# Editing a minibinder against a bacterial cupin

The starting design is a 64-residue minibinder whose three helices lie against the strands and neighbouring loops of its target, a bacterial cupin type-2 domain-containing protein. The contact is mostly hydrophobic, with some salt bridges.

Target sequence: MALVEQAFITPKNHVDFKAHPIINNQKDELLDCAIAFISPNGGGPNPDHIHVHDHFFTVIKGEIEIHSDNNRILLKEGMSYRVNGQSMHSVWNKGDIEAQVLGISLLQKNCI

Starting design: MDEELKEIYFKHVRAIEQMPKKGYMREAAELLAEFFEKAKARGYSIDEILDFMAEAIIEYAKEN

The two are predicted to dock like this:
Amino acid sequence: MALVEQAFITPKNHVDFKAHPIINNQKDELLDCAIAFISPNGGGPNPDHIHVHDHFFTVIKGEIEIHSDNNRILLKEGMSYRVNGQSMHSVWNKGDIEAQVLGISLLQKNCI
Amino acid sequence: MDEELKEIYFKHVRAIEQMPKKGYMREAAELLAEFFEKAKARGYSIDEILDFMAEAIIEYAKEN
């Protein structure tokens, strides 16, 4: 258990987006876990990004809109979604309240 | 659904909802780590764990 000691951070090119890392694990497919608190109109990154790991998002409160290439995916409270890291993507709070989102970084699986 | 794993995950989610209050950040991290360690010890793959989490949060949202 290695991550509770960090303060909230705002990742590069994000706006009104505070993340608290809670797990750092480099031993298997699960890499990192963080809880994000995203104010209305907050999100990021801008511009959208690509990376080798996937994100698994679970919305605990509020809602977010995931941009994945040309798709817009609305996640409401109680919904989860795995974002392909090799797609251009970003995450935004288009709702009226602060969103609380659990984010899990995962090693990307081989696609067949 | 494994009821013990579900209860641990529900406690984790409740801790997240309390995180502006002091003391819940460490609890949220510890509960999620316990959840993952127990699920792995029981032989679940990461995909099965993610499916479980997705199903559990739906149930949690109905009750809260």
């Amino acid at each position: 258990m290695a991550l509770v000691e960090q303060a909230f951070i705002t990742p590069k090119n994000h706006v009104d987006f505070k993340a608290h890392p809670i797990i750092n694990n480099q031993k298997d497919e699960l890499l990192d876990c963080a809880i994000a608190f995203i104010s209305p109109n907050g999100g990021g990154p801008n511009p959208d990004h690509i990376h080798v790991h996937d994100h698994f998002f679970t919305v605990i409160k509020g809602e977010i809109e995931i941009h994945s290439d040309n798709n817009r995916i609305l996640l409401k409270e109680g919904m989860s979604y795995r974002v392909n890291g090799q797609s251009m993507h970003s995450v935004w709070n288009k709702g009226d309240i602060e969103a609380q989102v659990l984010g899990i970084s995962l090693l990307q699986k081989n696609c067949i | 659904m494994d009821e013990e794993l579900k209860e641990i995950y529900f406690k984790h989610v409740r801790a997240i909802e309390q995180m502006p209050k002091k003391g819940y950040m460490r609890e949220a991290a510890e509960l999620l780590a316990e959840f993952f360690e127990k699920a792995k010890a029981r032989g679940y793959s990461i995909d099965e764990i993610l499916d479980f989490m997705a199903e559990a949060i739906i149930e949690y949202a109905k009750e809260n």

All structures and interface outcomes here are computed, not measured. Each round edits the parent sequence, meaning the best design so far.

## Round 1: I57A

Binder I57, in helix 3, rests against target T58 and G78. What happens when it shrinks to alanine?

Prediction: Affinity falls sharply in the model, and the edit is dropped. No reliable pose emerges, suggesting that this parent depends on the isoleucine's packing.

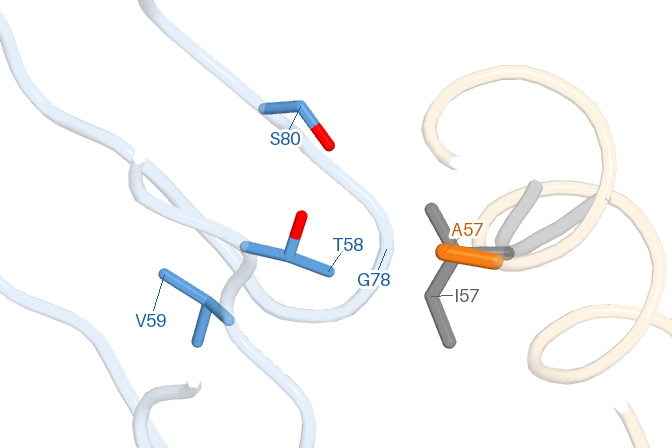
I57A overlaid on the parent's pose near target T58, V59, G78 and S80, with the old side chain gray, the new one orange and target residues blue. Here and below, any dashes link polar atoms that lie close in one sampled model; the text counts only contacts that most of the models share.

## Round 2: M25A

Binder M25, in helix 2, lies against target F8 and H20. How does alanine compare?

Prediction: Predicted affinity rises, and M25A joins the parent sequence. A25 touches H20 but not F8. A short side chain may fit more comfortably, though the contacts alone do not explain the gain.

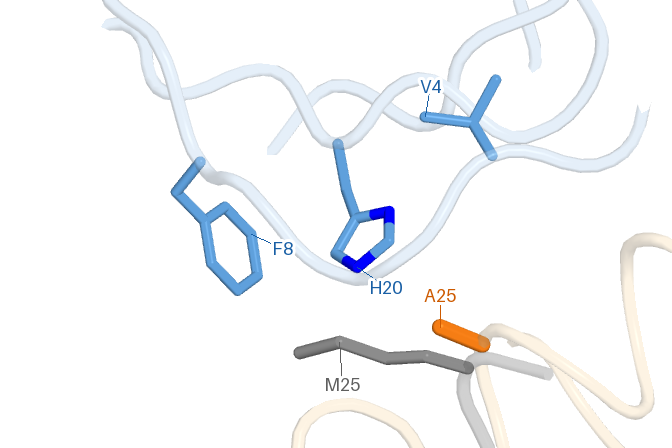
M25A beside target V4, F8 and H20.

## Round 3: M19S

From a loop, binder M19 reaches target H20, I35 and F37. What does serine do here?

Prediction: The edit is expected to hurt and is not kept. S19 only grazes F37, probably being too short and polar to cover this largely hydrophobic patch.

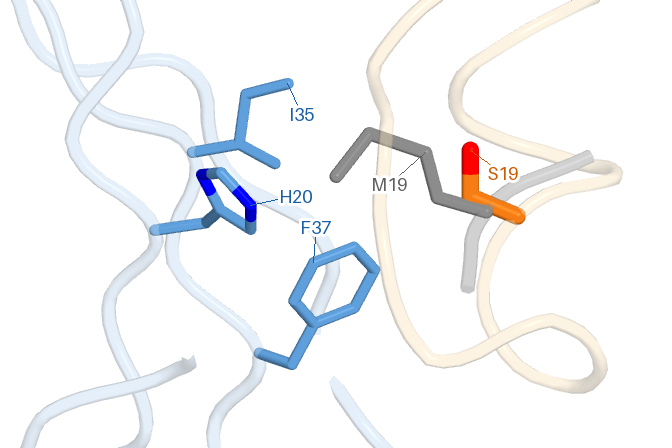
M19S beside target H20, I35 and F37.

## Round 4: Y9Q

Binder Y9, in helix 1, just brushes target T58 and L102. What follows from a change to glutamine?

Prediction: Predicted affinity is far lower, so Y9 stays. The variant has no dependable placement. Such light contacts hardly explain this; perhaps the ring supports the binder's own fold.

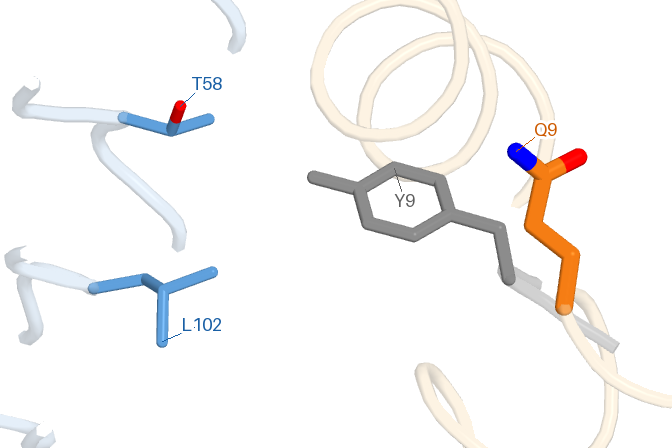
Y9Q beside target T58 and L102.

## Round 5: I46Y

Binder I46, in helix 3, sits against target E29 and L106. How does tyrosine fare?

Prediction: It comes out far behind in the prediction and is discarded. With no trustworthy pose, the cause is uncertain, but the ring's shape or hydroxyl may suit the site poorly.

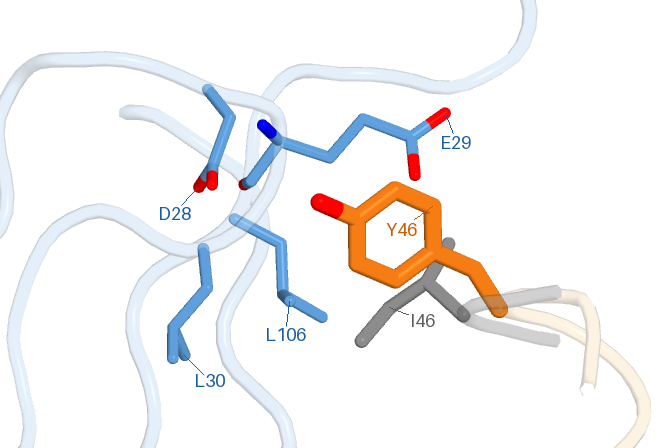
I46Y overlaid on the parent's pose near target D28, E29, L30 and L106.

## Round 6: V13I

Binder V13, in helix 1, meets target I60. What does isoleucine's extra carbon change?

Prediction: Predicted affinity holds about level, and V13 remains. I13 meets the same I60, so either branched hydrophobic residue seems adequate.

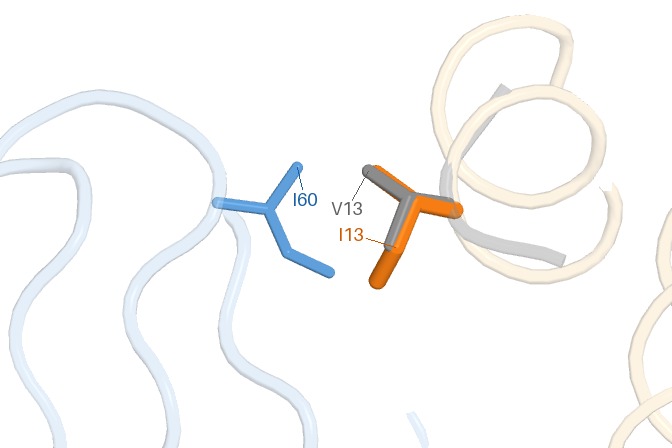
V13I beside target I60.

## Round 7: A54S

Binder A54, in helix 3, lightly touches target F56 and S80. What is the effect of adding a hydroxyl?

Prediction: The modelled affinity hardly moves, and the parent stands. S54 keeps those faint contacts and also skims target G78, apparently too little to matter.

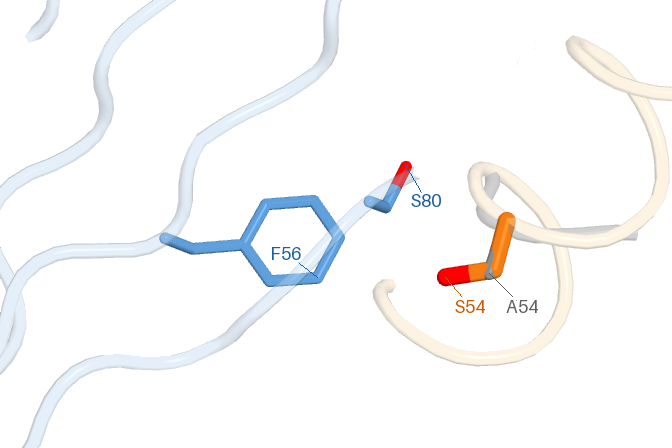
A54S beside target F56 and S80.

## Round 8: L32W and I46F

Binder L32, in helix 2, nestles against target I23 and C33, while binder I46 meets target E29 and L106. What if both become aromatic?

Prediction: Predicted affinity falls steeply, and neither edit is kept. The binder cannot be placed with confidence. Crowding is plausible, but either change could be responsible.

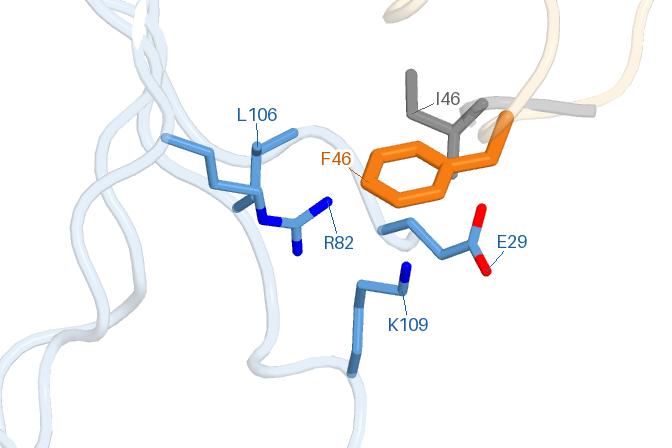
I46F overlaid on the parent's pose near target E29, R82, L106 and K109.

## Round 9: I46Y and L50M

In helix 3, binder I46 contacts target E29 and L106, and binder L50 leans on target F56. How do tyrosine and methionine work together?

Prediction: The pair is expected to hurt badly and is set aside. No convincing pose appears. I46Y did the same alone, so methionine offers no rescue, and its own effect remains unknown.

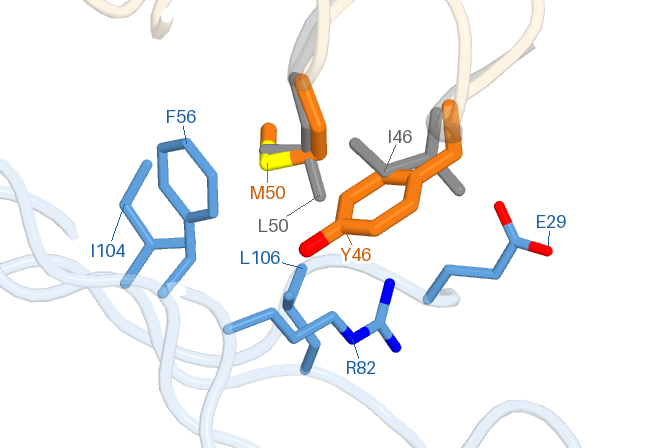
L50M and I46Y overlaid on the parent's pose near target E29, F56, R82, I104 and L106.

## Round 10: I16R

Binder I16, in helix 1, lies across target I35 and I60. What does arginine bring?

Prediction: Much lower predicted affinity, so I16 stays. The pose becomes uncertain, likely because burying a charge between isoleucines is costly.

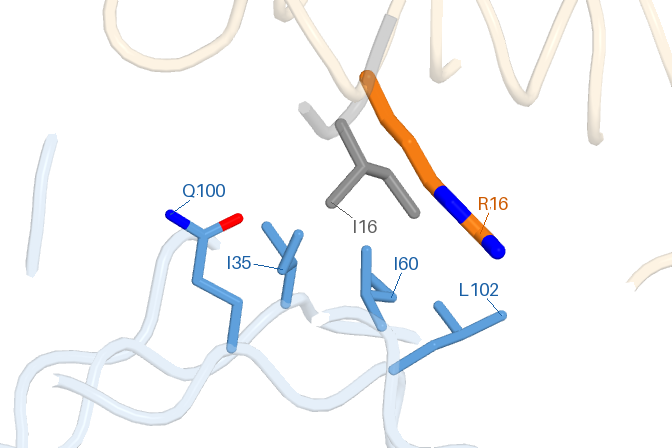
I16R beside target I35, I60, Q100 and L102.

## Round 11: D47S

Binder D47, in helix 3, forms salt bridges with target R82 and K109. How does serine compare?

Prediction: Predicted affinity drops a long way, and D47 is retained. The variant finds no reliable pose. Serine cannot balance those positive charges, which suggests that the pairing helps position helix 3.

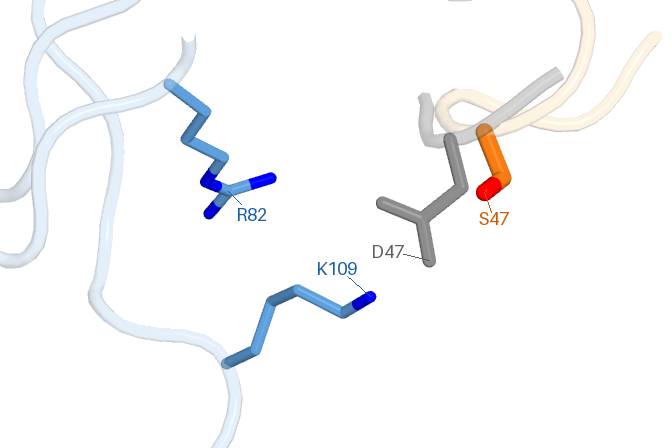
D47S overlaid on the parent's pose near target R82 and K109.

## Round 12: F36R

Binder F36, in helix 2, touches target M1 and L30 in this parent. What happens with arginine?

Prediction: The variant finishes far behind in the prediction and goes no further. Its placement is doubtful, probably because a charged chain is a poor substitute for a ring among hydrophobic neighbours.

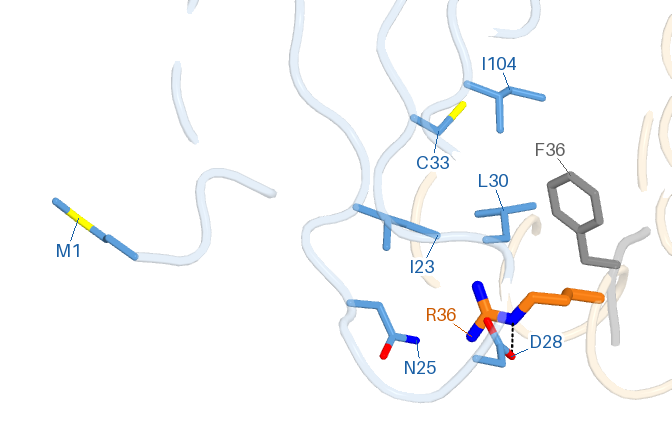
F36R beside target M1, I23, N25, D28, L30, C33 and I104.

## Round 13: I46W

Binder I46 still rests on target E29 and L106. Where does tryptophan leave the design?

Prediction: Predicted affinity is higher, and I46W enters the parent sequence. W46 leaves L106, spreads over target M1, D28, E29 and L30, and hydrogen-bonds to D28. Binder F36 gains target C33, while binder K40 loses its salt bridge to target D28.

The broad ring and its NH donor may match this loop in a way tyrosine cannot. Given round 5, bulk or aromaticity alone is not the explanation.

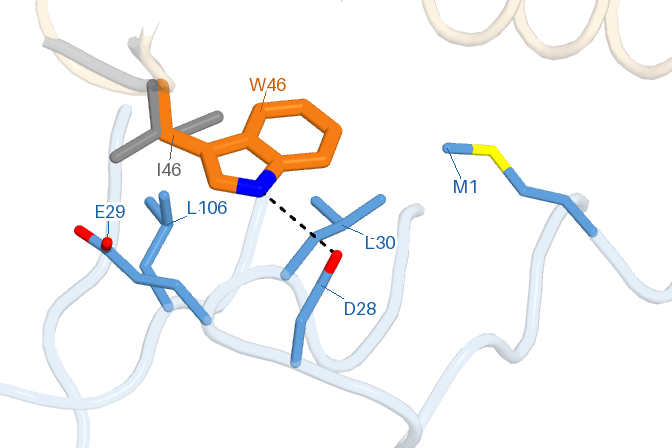
I46W beside target M1, D28, E29, L30 and L106.

## Round 14: I16M and A29N

Binder I16 covers target I35 and I60, and binder A29, in helix 2, abuts target I22. What do methionine and asparagine do together?

Prediction: Predicted affinity falls heavily, and both are dropped. No credible pose results. Asparagine may be too polar beside I22, or methionine may fit less snugly; this round cannot separate them.

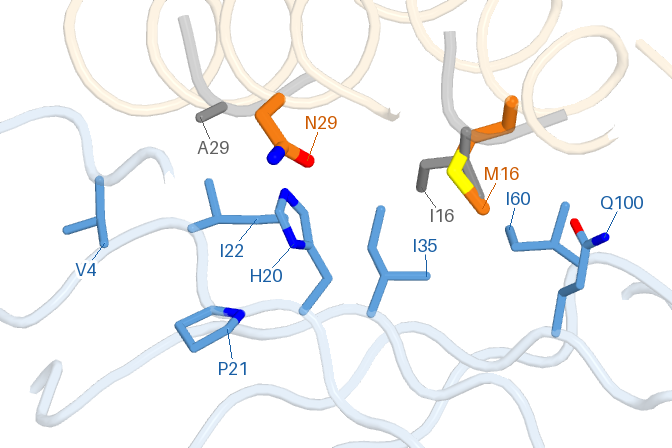
I16M and A29N beside target V4, H20, P21, I22, I35, I60 and Q100.

## Round 15: E30A and F36L

In helix 2, binder E30 grazes target L3, and binder F36 now contacts target M1, I23, L30 and C33. What comes of making both smaller?

Prediction: The combination is expected to hurt greatly, leaving the parent unchanged. The model settles on no firm pose. Losing the well-packed ring is a plausible cause, but E30A may contribute.

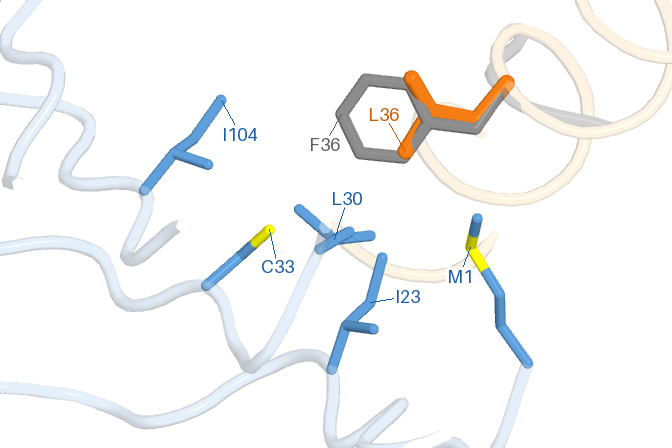
F36L overlaid on the parent's pose near target M1, I23, L30, C33 and I104.

## Round 16: I57A and I58A

Binder I57 lies against target T58 and G78, and its helix 3 neighbour I58 skims the same glycine. What if both become alanine?

Prediction: The pair comes out ahead in the prediction and is carried forward. A57 still touches G78, and the backbone of A58 hydrogen-bonds to that glycine's backbone. Smaller side chains may let the helix approach more closely.

I57A alone fared very poorly in round 1, but that parent also lacked M25A and I46W. The gain therefore cannot be assigned to either alanine individually.

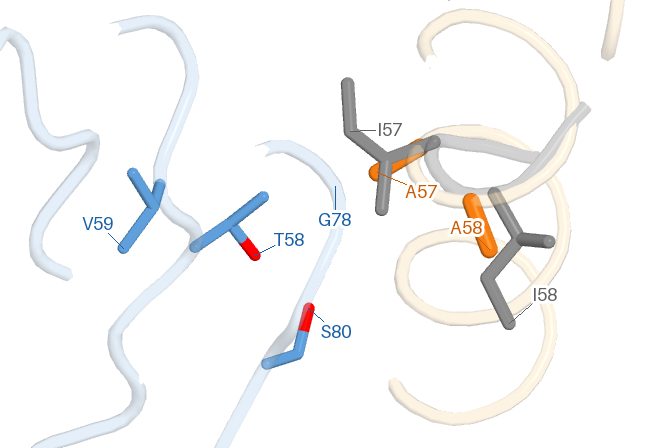
I57A and I58A beside target T58, V59, G78 and S80.

## Round 17: E17L and W46M

Binder E17, in helix 1, brushes target I60 and Q100, while binder W46 covers target M1, D28, E29 and L30. How do leucine and methionine compare?

Prediction: Predicted affinity is about the same, and the parent is kept. L17 settles against target I60 and K61, and M46 against target E29 and L106. Binder K40 regains its salt bridge to target D28, but binder F36 loses target M1, I23 and C33. Gains and losses may cancel, though neither edit was tested alone.

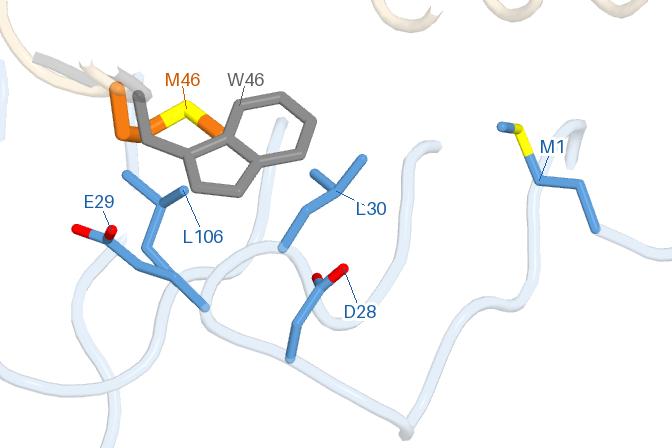
W46M beside target M1, D28, E29, L30 and L106.

## The resulting design

The best design comes from round 16 and carries M25A, I46W, I57A and I58A. It has a confidently modelled interface and far higher predicted affinity than the start.

Final sequence: MDEELKEIYFKHVRAIEQMPKKGYAREAAELLAEFFEKAKARGYSWDEILDFMAEAAAEYAKEN

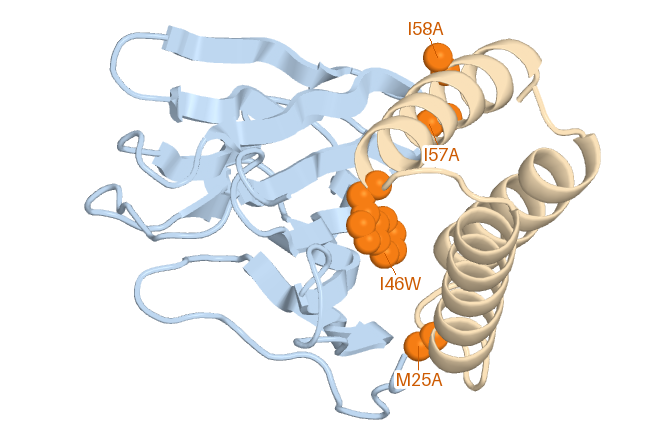
The final complex, with the target pale blue, the binder pale orange and the side chains that differ from the start as orange spheres.

## What this target wants

The predictions favor hydrophobic cover for the target's strands. Binder I16 and M19 supply it over target I35, I60 and F37, and binder F36 reaches target M1, I23, L30 and C33. Valine or isoleucine serves at binder position 13. Binder A29, L32, L50 and M53 extend this surface, although none was changed alone.

They also favor an acidic residue at binder 47, facing target R82, despite target E29 nearby. At binder 46, tryptophan leads isoleucine, and methionine keeps pace when accompanied by E17L. Small side chains are preferred at binder 25, beside target H20, and jointly at 57 and 58, beside target G78.

The changes to avoid, by these predictions, are arginine at binder 16 or 36, serine at 19 or 47, tyrosine at 46, and I57A alone in the starting design. Binder Y9 is also worth keeping, since glutamine there is predicted to cost far more than the tyrosine's light contact would suggest.